Design review of a nanobody against Immunity protein 74

The target was Immunity protein 74 from Bacteroidota, or possibly one domain of it.

Target sequence: MKVEYSILTPSTMKIIVDNKKEMYIQGEGTTEPKFYADIDSIKNWEPPYEQEPITENEKKEIISSIEKASKKGKIPIIFD

Starting nanobody, numbered sequentially along the chain: QVQLVETGGGLVQPGGSLRLSCTASGFTFILYLMNWVRQAPGKGLEWLSSITSTSIIILYADSVKGRFTISRDNAKNTLYLQMNSLQPDDTAVYFCAKRRDPARPGDYAYWGQGTQVTVSS

Structure prediction before any mutation:
């Protein structure tokens, strides 16, 4: 699974999986700096994939990949 | 509904160690960041440590960094705090906590009854 992300606004993050499926999730950027991503906002893929469920295992893999990648960067992404 | 139960507190001498446990139920523990906080007599809540669901990102308050270690066992729905080099200023009721709203840092929606830690000669 290839996971890419970007912080779009102080409250919104975009996630792309396998260069194909996308989602937007909610969060909060802070001045520390950190971005606290809201786990409960992980709900649906963007069209045309909105009918495919996001499994708990997929959530874990997405969270793990982003936390690992962001730990080395300027803004850690902390799923909460 | 969400339940958090802390255990492992007690009386310990300065320099001693304790290991706290927090057993969680009523939510999918393995998906959520968990926290340890404490409240000393007559004071407000003090955040101590956070651990993400994957344990990849772990945060500590400066006051406990190097002495306290947070960990979790997702198979047992249990959060831990290993406390070493305890001092009298660590005397407090210790709580595990889950945030309800990540847009309101420091506002814990769910916390347990707490476990008393007393550090005294």

Nothing was measured in a lab, and every structure and outcome here was a computed prediction.

The first candidate made two changes to the binder, L to N at position 31 and I to Y at position 56. Against the reference (the best design so far, initially the start), its predicted binding was far worse. In CDR1, L31 had grazed target I39, E56 and K60, while I56 in CDR2 had rested on the target helix at S64, E67 and K68. The candidate could not be placed reliably, and neither change could be blamed alone.

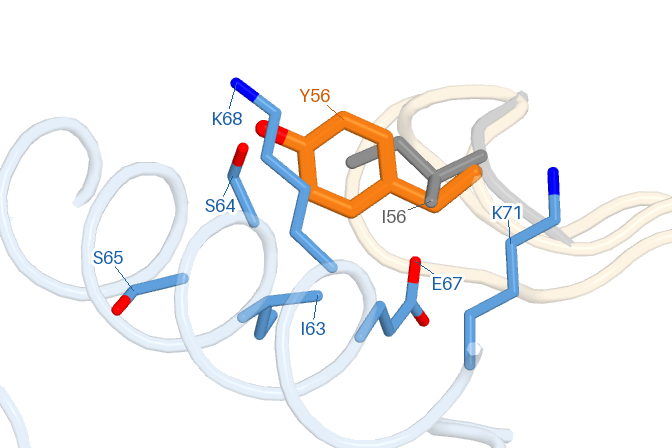
I to Y at position 56 is overlaid on the reference pose, with the old side chain gray, the new one orange and target residues, including S64, E67 and K68, blue. Only one of the repeated predictions is pictured each time, with dashes for its possible hydrogen bonds; a bond that most other predictions lack is treated as absent in the text.

Adding S to T at position 53 and I to T at position 57 was expected to make binding much weaker. Both lay in CDR2, where S53 had brushed target I63 and I57 had packed against target E67 and I78. A small polar threonine may have given up that hydrophobic packing, but the pose was uncertain and the two effects were inseparable.

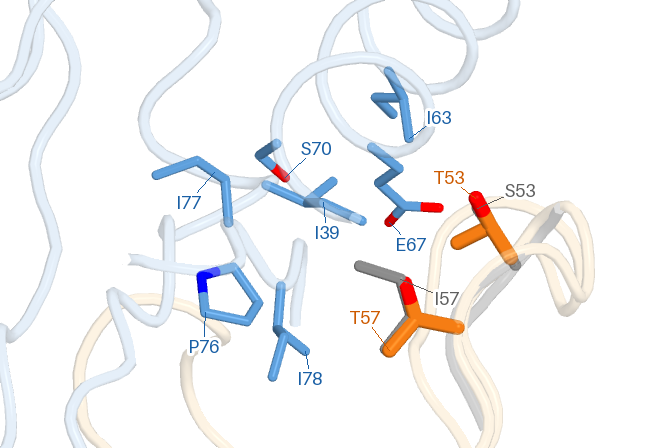
S to T at position 53 and I to T at position 57 are overlaid on the reference pose near target I63, E67 and I78.

Put simply, R to F at position 99 with A to G at position 103 made the modelled binder hold much less tightly. In CDR3, R99 had leaned on target D80, and A103 had just reached target E28. Losing a positive charge near an acid or making the loop more flexible could each have hurt, and no dependable structure distinguished them.

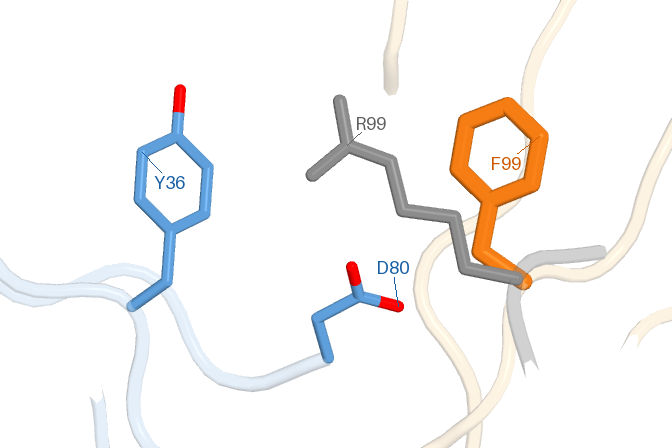
R to F at position 99 is overlaid on the reference pose near target Y36 and D80.

The next candidate carried L to K at position 33; predicted affinity fell far below the reference. This CDR1 leucine had packed against target D80. Although lysine could in principle pair with that acid, no convincing complex formed, perhaps because burying a charge there cost more than the pairing returned.

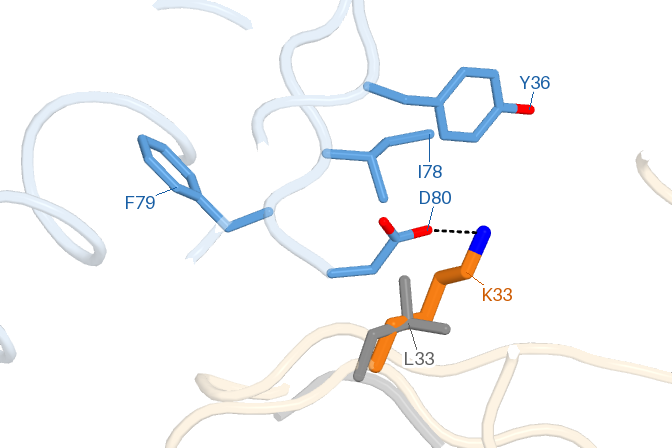
L to K at position 33 is shown with target Y36, I78, F79 and D80.

The binder was changed by T to L at position 52. What followed was a severe impairment of predicted binding. In CDR2, T52 had both packed against target E67 and hydrogen bonded to it. Leucine is larger and lacks a hydroxyl, which may explain why the binder had no settled placement.

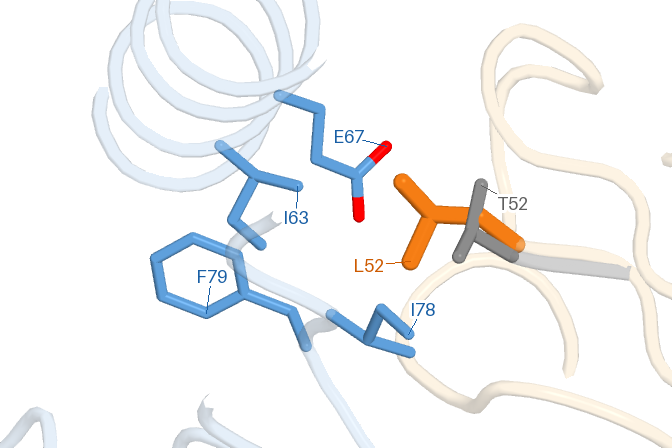
T to L at position 52 is overlaid on the reference pose near target I63, E67 and I78.

Engineered into the reference, T to Y at position 52 greatly loosened predicted binding. Tyrosine has a hydroxyl, but carries it at the end of a long ring, probably too far out to reproduce threonine's bond to target E67. The pose was too uncertain to confirm this.

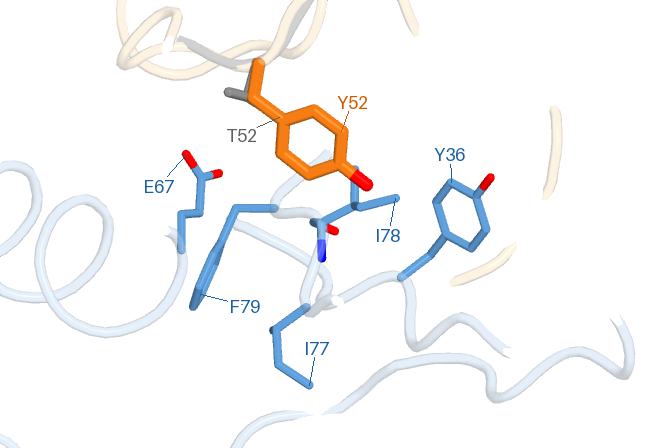
T to Y at position 52 is overlaid on the reference pose near target Y36, E67 and I78.

With S to E at position 53, computed binding was far worse than for the reference. The serine had only skimmed target I63. No trustworthy pose emerged, but a longer, charged side chain plausibly fitted badly beside that hydrophobic residue and the nearby target acids.

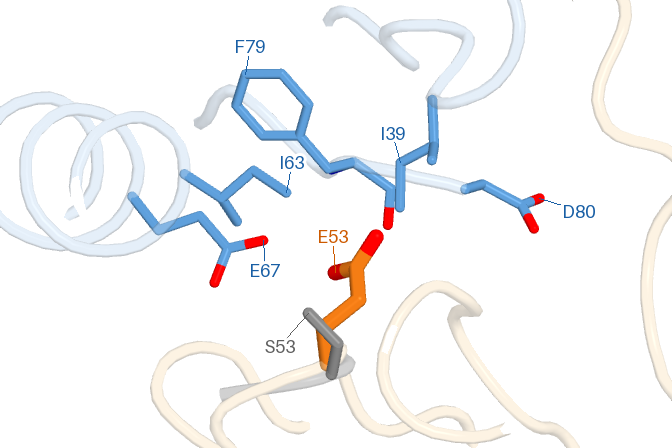
S to E at position 53 is overlaid on the reference pose near target I63, E67, F79 and D80.

Introducing I to V at position 56 was expected to weaken binding. The isoleucine had lain across target S64, E67 and K68, with a backbone hydrogen bond to K71. Valine, one carbon smaller, probably covered less of this helix, although its own contacts could not be assigned with confidence.

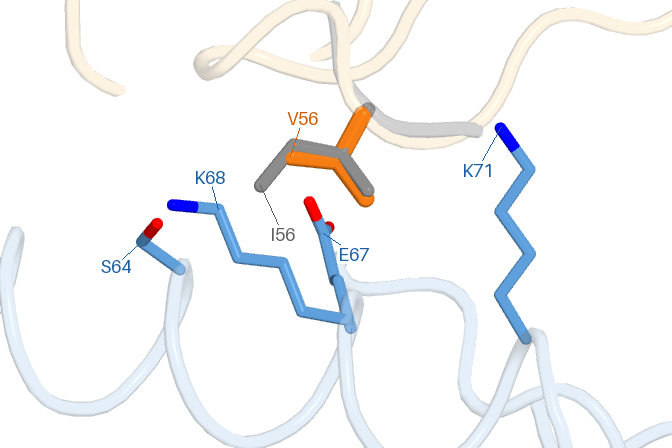
I to V at position 56 is shown with target S64, E67, K68 and K71.

In plain terms, I to D at position 30 made the modelled binder hold much more tightly. The CDR1 isoleucine had made only glancing contact with target E56. Aspartate formed a salt bridge with target K60, and binder L31 now packed against the same lysine. Trading a little-used hydrophobic group for a complementary charge likely explained the gain. This candidate became the reference.

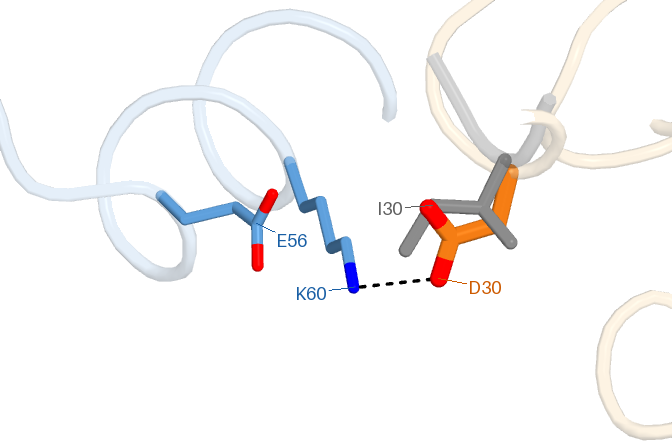
I to D at position 30 is shown with target E56 and K60.

Another candidate carried I to N at position 56; predicted affinity decreased sharply relative to the new reference. Asparagine kept the contact with target K68 and the backbone bond to K71, but no longer packed against E67. Binder I57 picked up a contact with target K71 without making up the loss. The helix appeared to prefer a nonpolar partner for the carbon stems of its charged side chains.

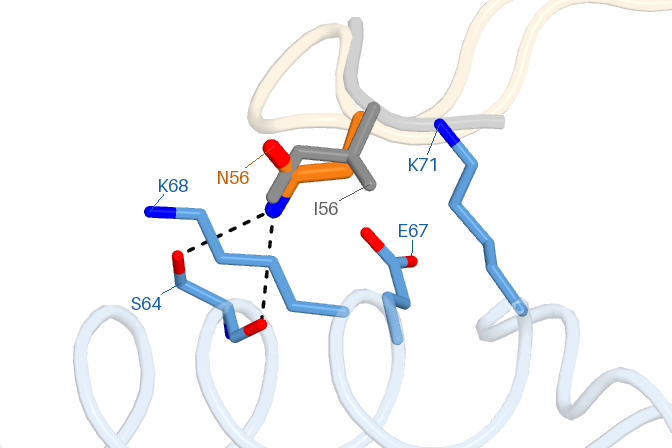
I to N at position 56 is shown with target S64, E67, K68 and K71.

The binder was changed by I to N at position 56 and R to E at position 99. The predicted result was a large impairment. In this reference, R99 formed salt bridges with target D38 and D40, which glutamate would be expected to repel. However, the pose was unresolved and N56 had been damaging alone, so the cost of the charge reversal remained unknown.

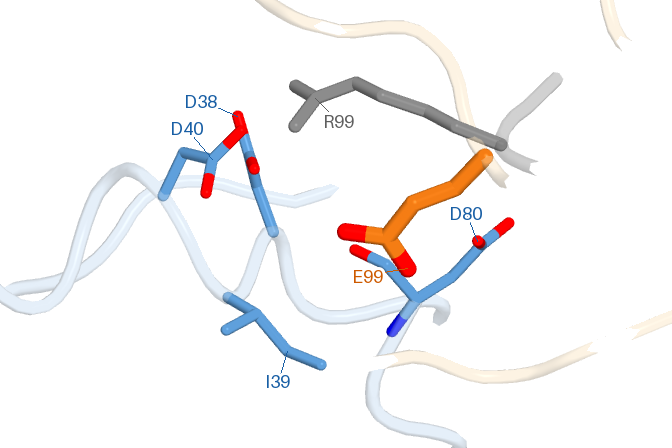
R to E at position 99 is overlaid on the reference pose near target D38, D40 and D80.

Built into the reference, D to R at position 101 loosened predicted binding. The CDR3 aspartate had made no lasting contact. Arginine formed salt bridges with target D38 and D40, but binder R99 lost its own bridges to that pair. The two arginines seemed to compete for one acidic site, so the new contacts merely replaced old ones.

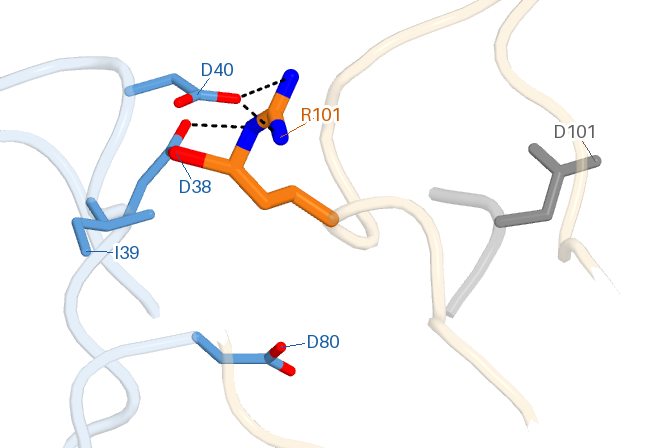
D to R at position 101 is shown near target D38 and D40, with the earlier binder overlaid on the new pose.

With I to F at position 57, computed binding was better than for the reference. Phenylalanine retained the packing against target E67 and I78 and extended it to K71 and P76, suggesting that the ring filled the space between helix and strand more fully. Elsewhere, binder T28 gained packing and a hydrogen bond with target E56, and binder I56 settled against target K71, while binder L59 lost its packing with target K34. F57 joined D30 in the reference.

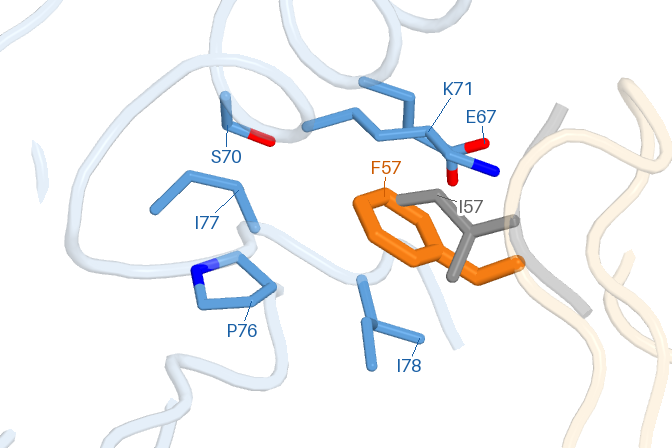
I to F at position 57 is shown with target E67, K71, P76 and I78.

Adding L to Y at position 33 was expected to make binding far weaker. The leucine had still rested against target D80, whereas the tyrosine candidate had no reliable placement. Together with the lysine result, this suggested a confined site suited to a moderately sized nonpolar side chain.

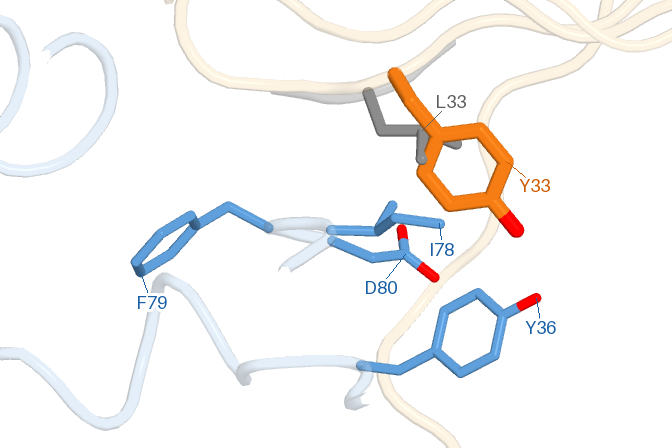
L to Y at position 33 is shown with target Y36, I78, F79 and D80.

Simply stated, R to G at position 99 with D to R at position 101 made the modelled binder hold more tightly. By then R99 only grazed target D80, and neither the old D101 nor the new G99 made steady contact. R101 formed a salt bridge with target E28, packed against Y36 and made a backbone hydrogen bond to D80. Binder R100 also gained a salt bridge with target D38 and a hydrogen bond to the backbone of target Y36.

Removing R99 may have let the neighbouring arginines take separate sites. That remained an inference, since G99 was never tried alone and the earlier R101 candidate lacked F57. Both changes entered the reference.

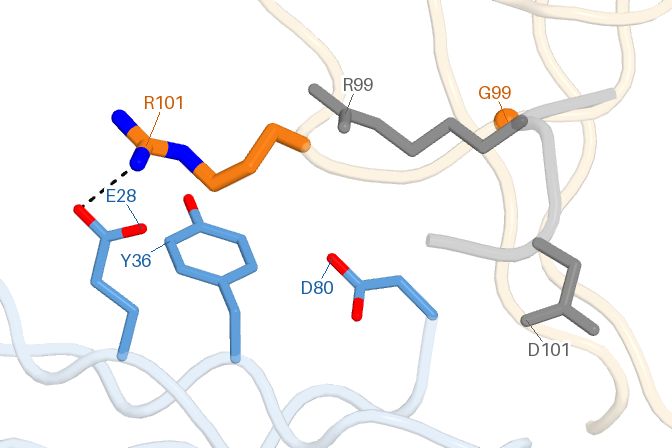
R to G at position 99 and D to R at position 101 are shown near target E28, Y36 and D80, with the earlier binder overlaid on the new pose.

A further candidate carried T to S at position 52 and R to N at position 100; predicted affinity dropped steeply. Serine kept the hydrogen bond to target E67 but lost the packing. R100 had bridged target D38 and D80 and bonded to the Y36 backbone, whereas the short, neutral asparagine only brushed D80. Losing that network seemed the likelier cause, though neither change was isolated.

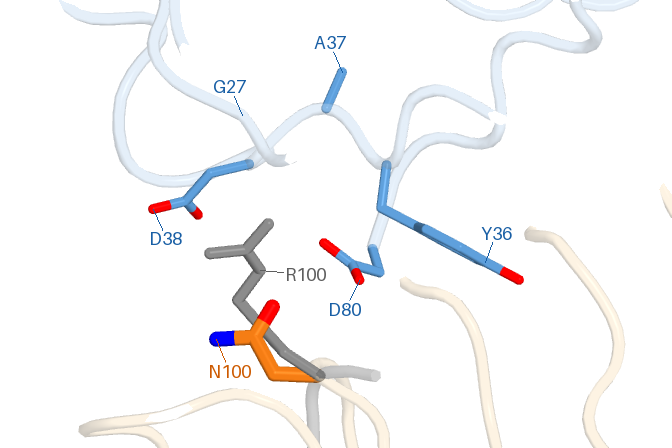
R to N at position 100 is shown with target Y36, D38 and D80.

The binder was changed by I to L at position 56. Predicted binding suffered as a result. Like isoleucine, leucine lay against target E67, K68 and K71 and kept the backbone bond to K71. The two differ in branching, but the contacts did not explain the decline.

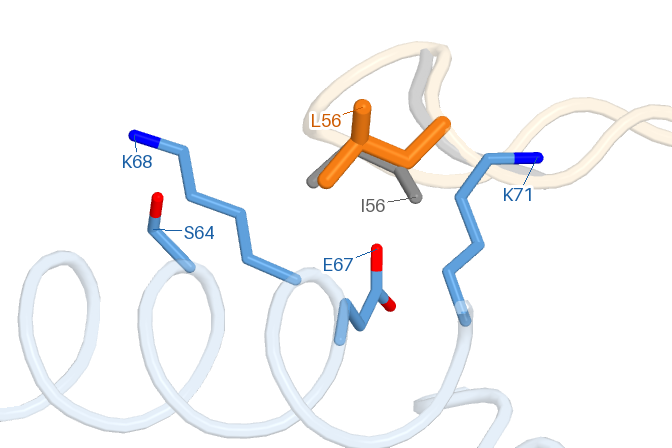
I to L at position 56 is shown with target S64, E67, K68 and K71.

Placed in the reference, L to V at position 59 greatly loosened predicted binding. This CDR2 leucine had lightly touched target K34, Y36 and I78, and the shorter valine made no stable contact. Reach may have mattered, although such faint contacts hardly accounted for so large a loss.

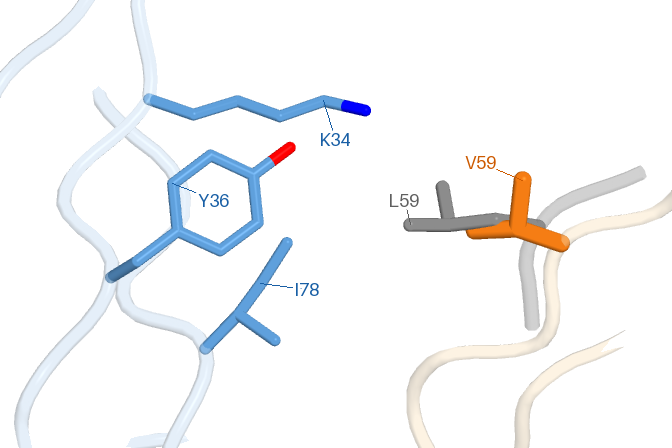
L to V at position 59 is shown with target K34, Y36 and I78.

The highest-ranked design in the series combined I to D at position 30, I to F at position 57, R to G at position 99 and D to R at position 101. It was predicted to bind far better than the start, and its interface was modelled with confidence.

Its sequence: QVQLVETGGGLVQPGGSLRLSCTASGFTFDLYLMNWVRQAPGKGLEWLSSITSTSIFILYADSVKGRFTISRDNAKNTLYLQMNSLQPDDTAVYFCAKGRRPARPGDYAYWGQGTQVTVSS

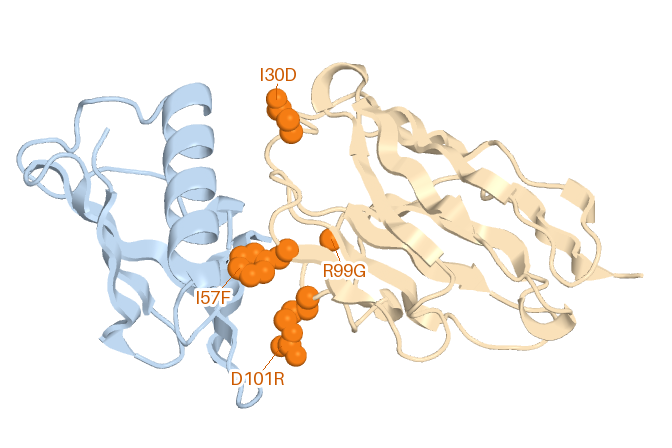
The whole final complex is shown with the target pale blue, the binder pale orange and the side chains that differ from the start as orange spheres.

Overall, the predictions favored a binder that met the target's helical K60 with an acid and its acidic strands with arginines. In CDR1, that meant D30 beside L31, with T28 hydrogen bonding to target E56, the unvaried Y32 to target D40, and L33 resting on target D80. In CDR3, it meant R100 reaching target D38 and D80, and R101 reaching target E28, alongside glycine at 99 and with P102 against target Y36.

In CDR2, the predictions favored a close fit. Binder T52 and T54 offered small hydroxyl-bearing side chains to target E67, serine suited position 53, and isoleucine outperformed every replacement tried at 56. Position 57 did best with an aromatic ring reaching target K71, P76 and I78, and position 59 with leucine.

The changes to avoid, by these predictions, were lysine or tyrosine at binder position 33, bulk at 52, glutamate at 53, a shorter side chain at 59, and arginine at 101 while R99 remained. Giving up R100 also looked costly, although that evidence came from a paired change.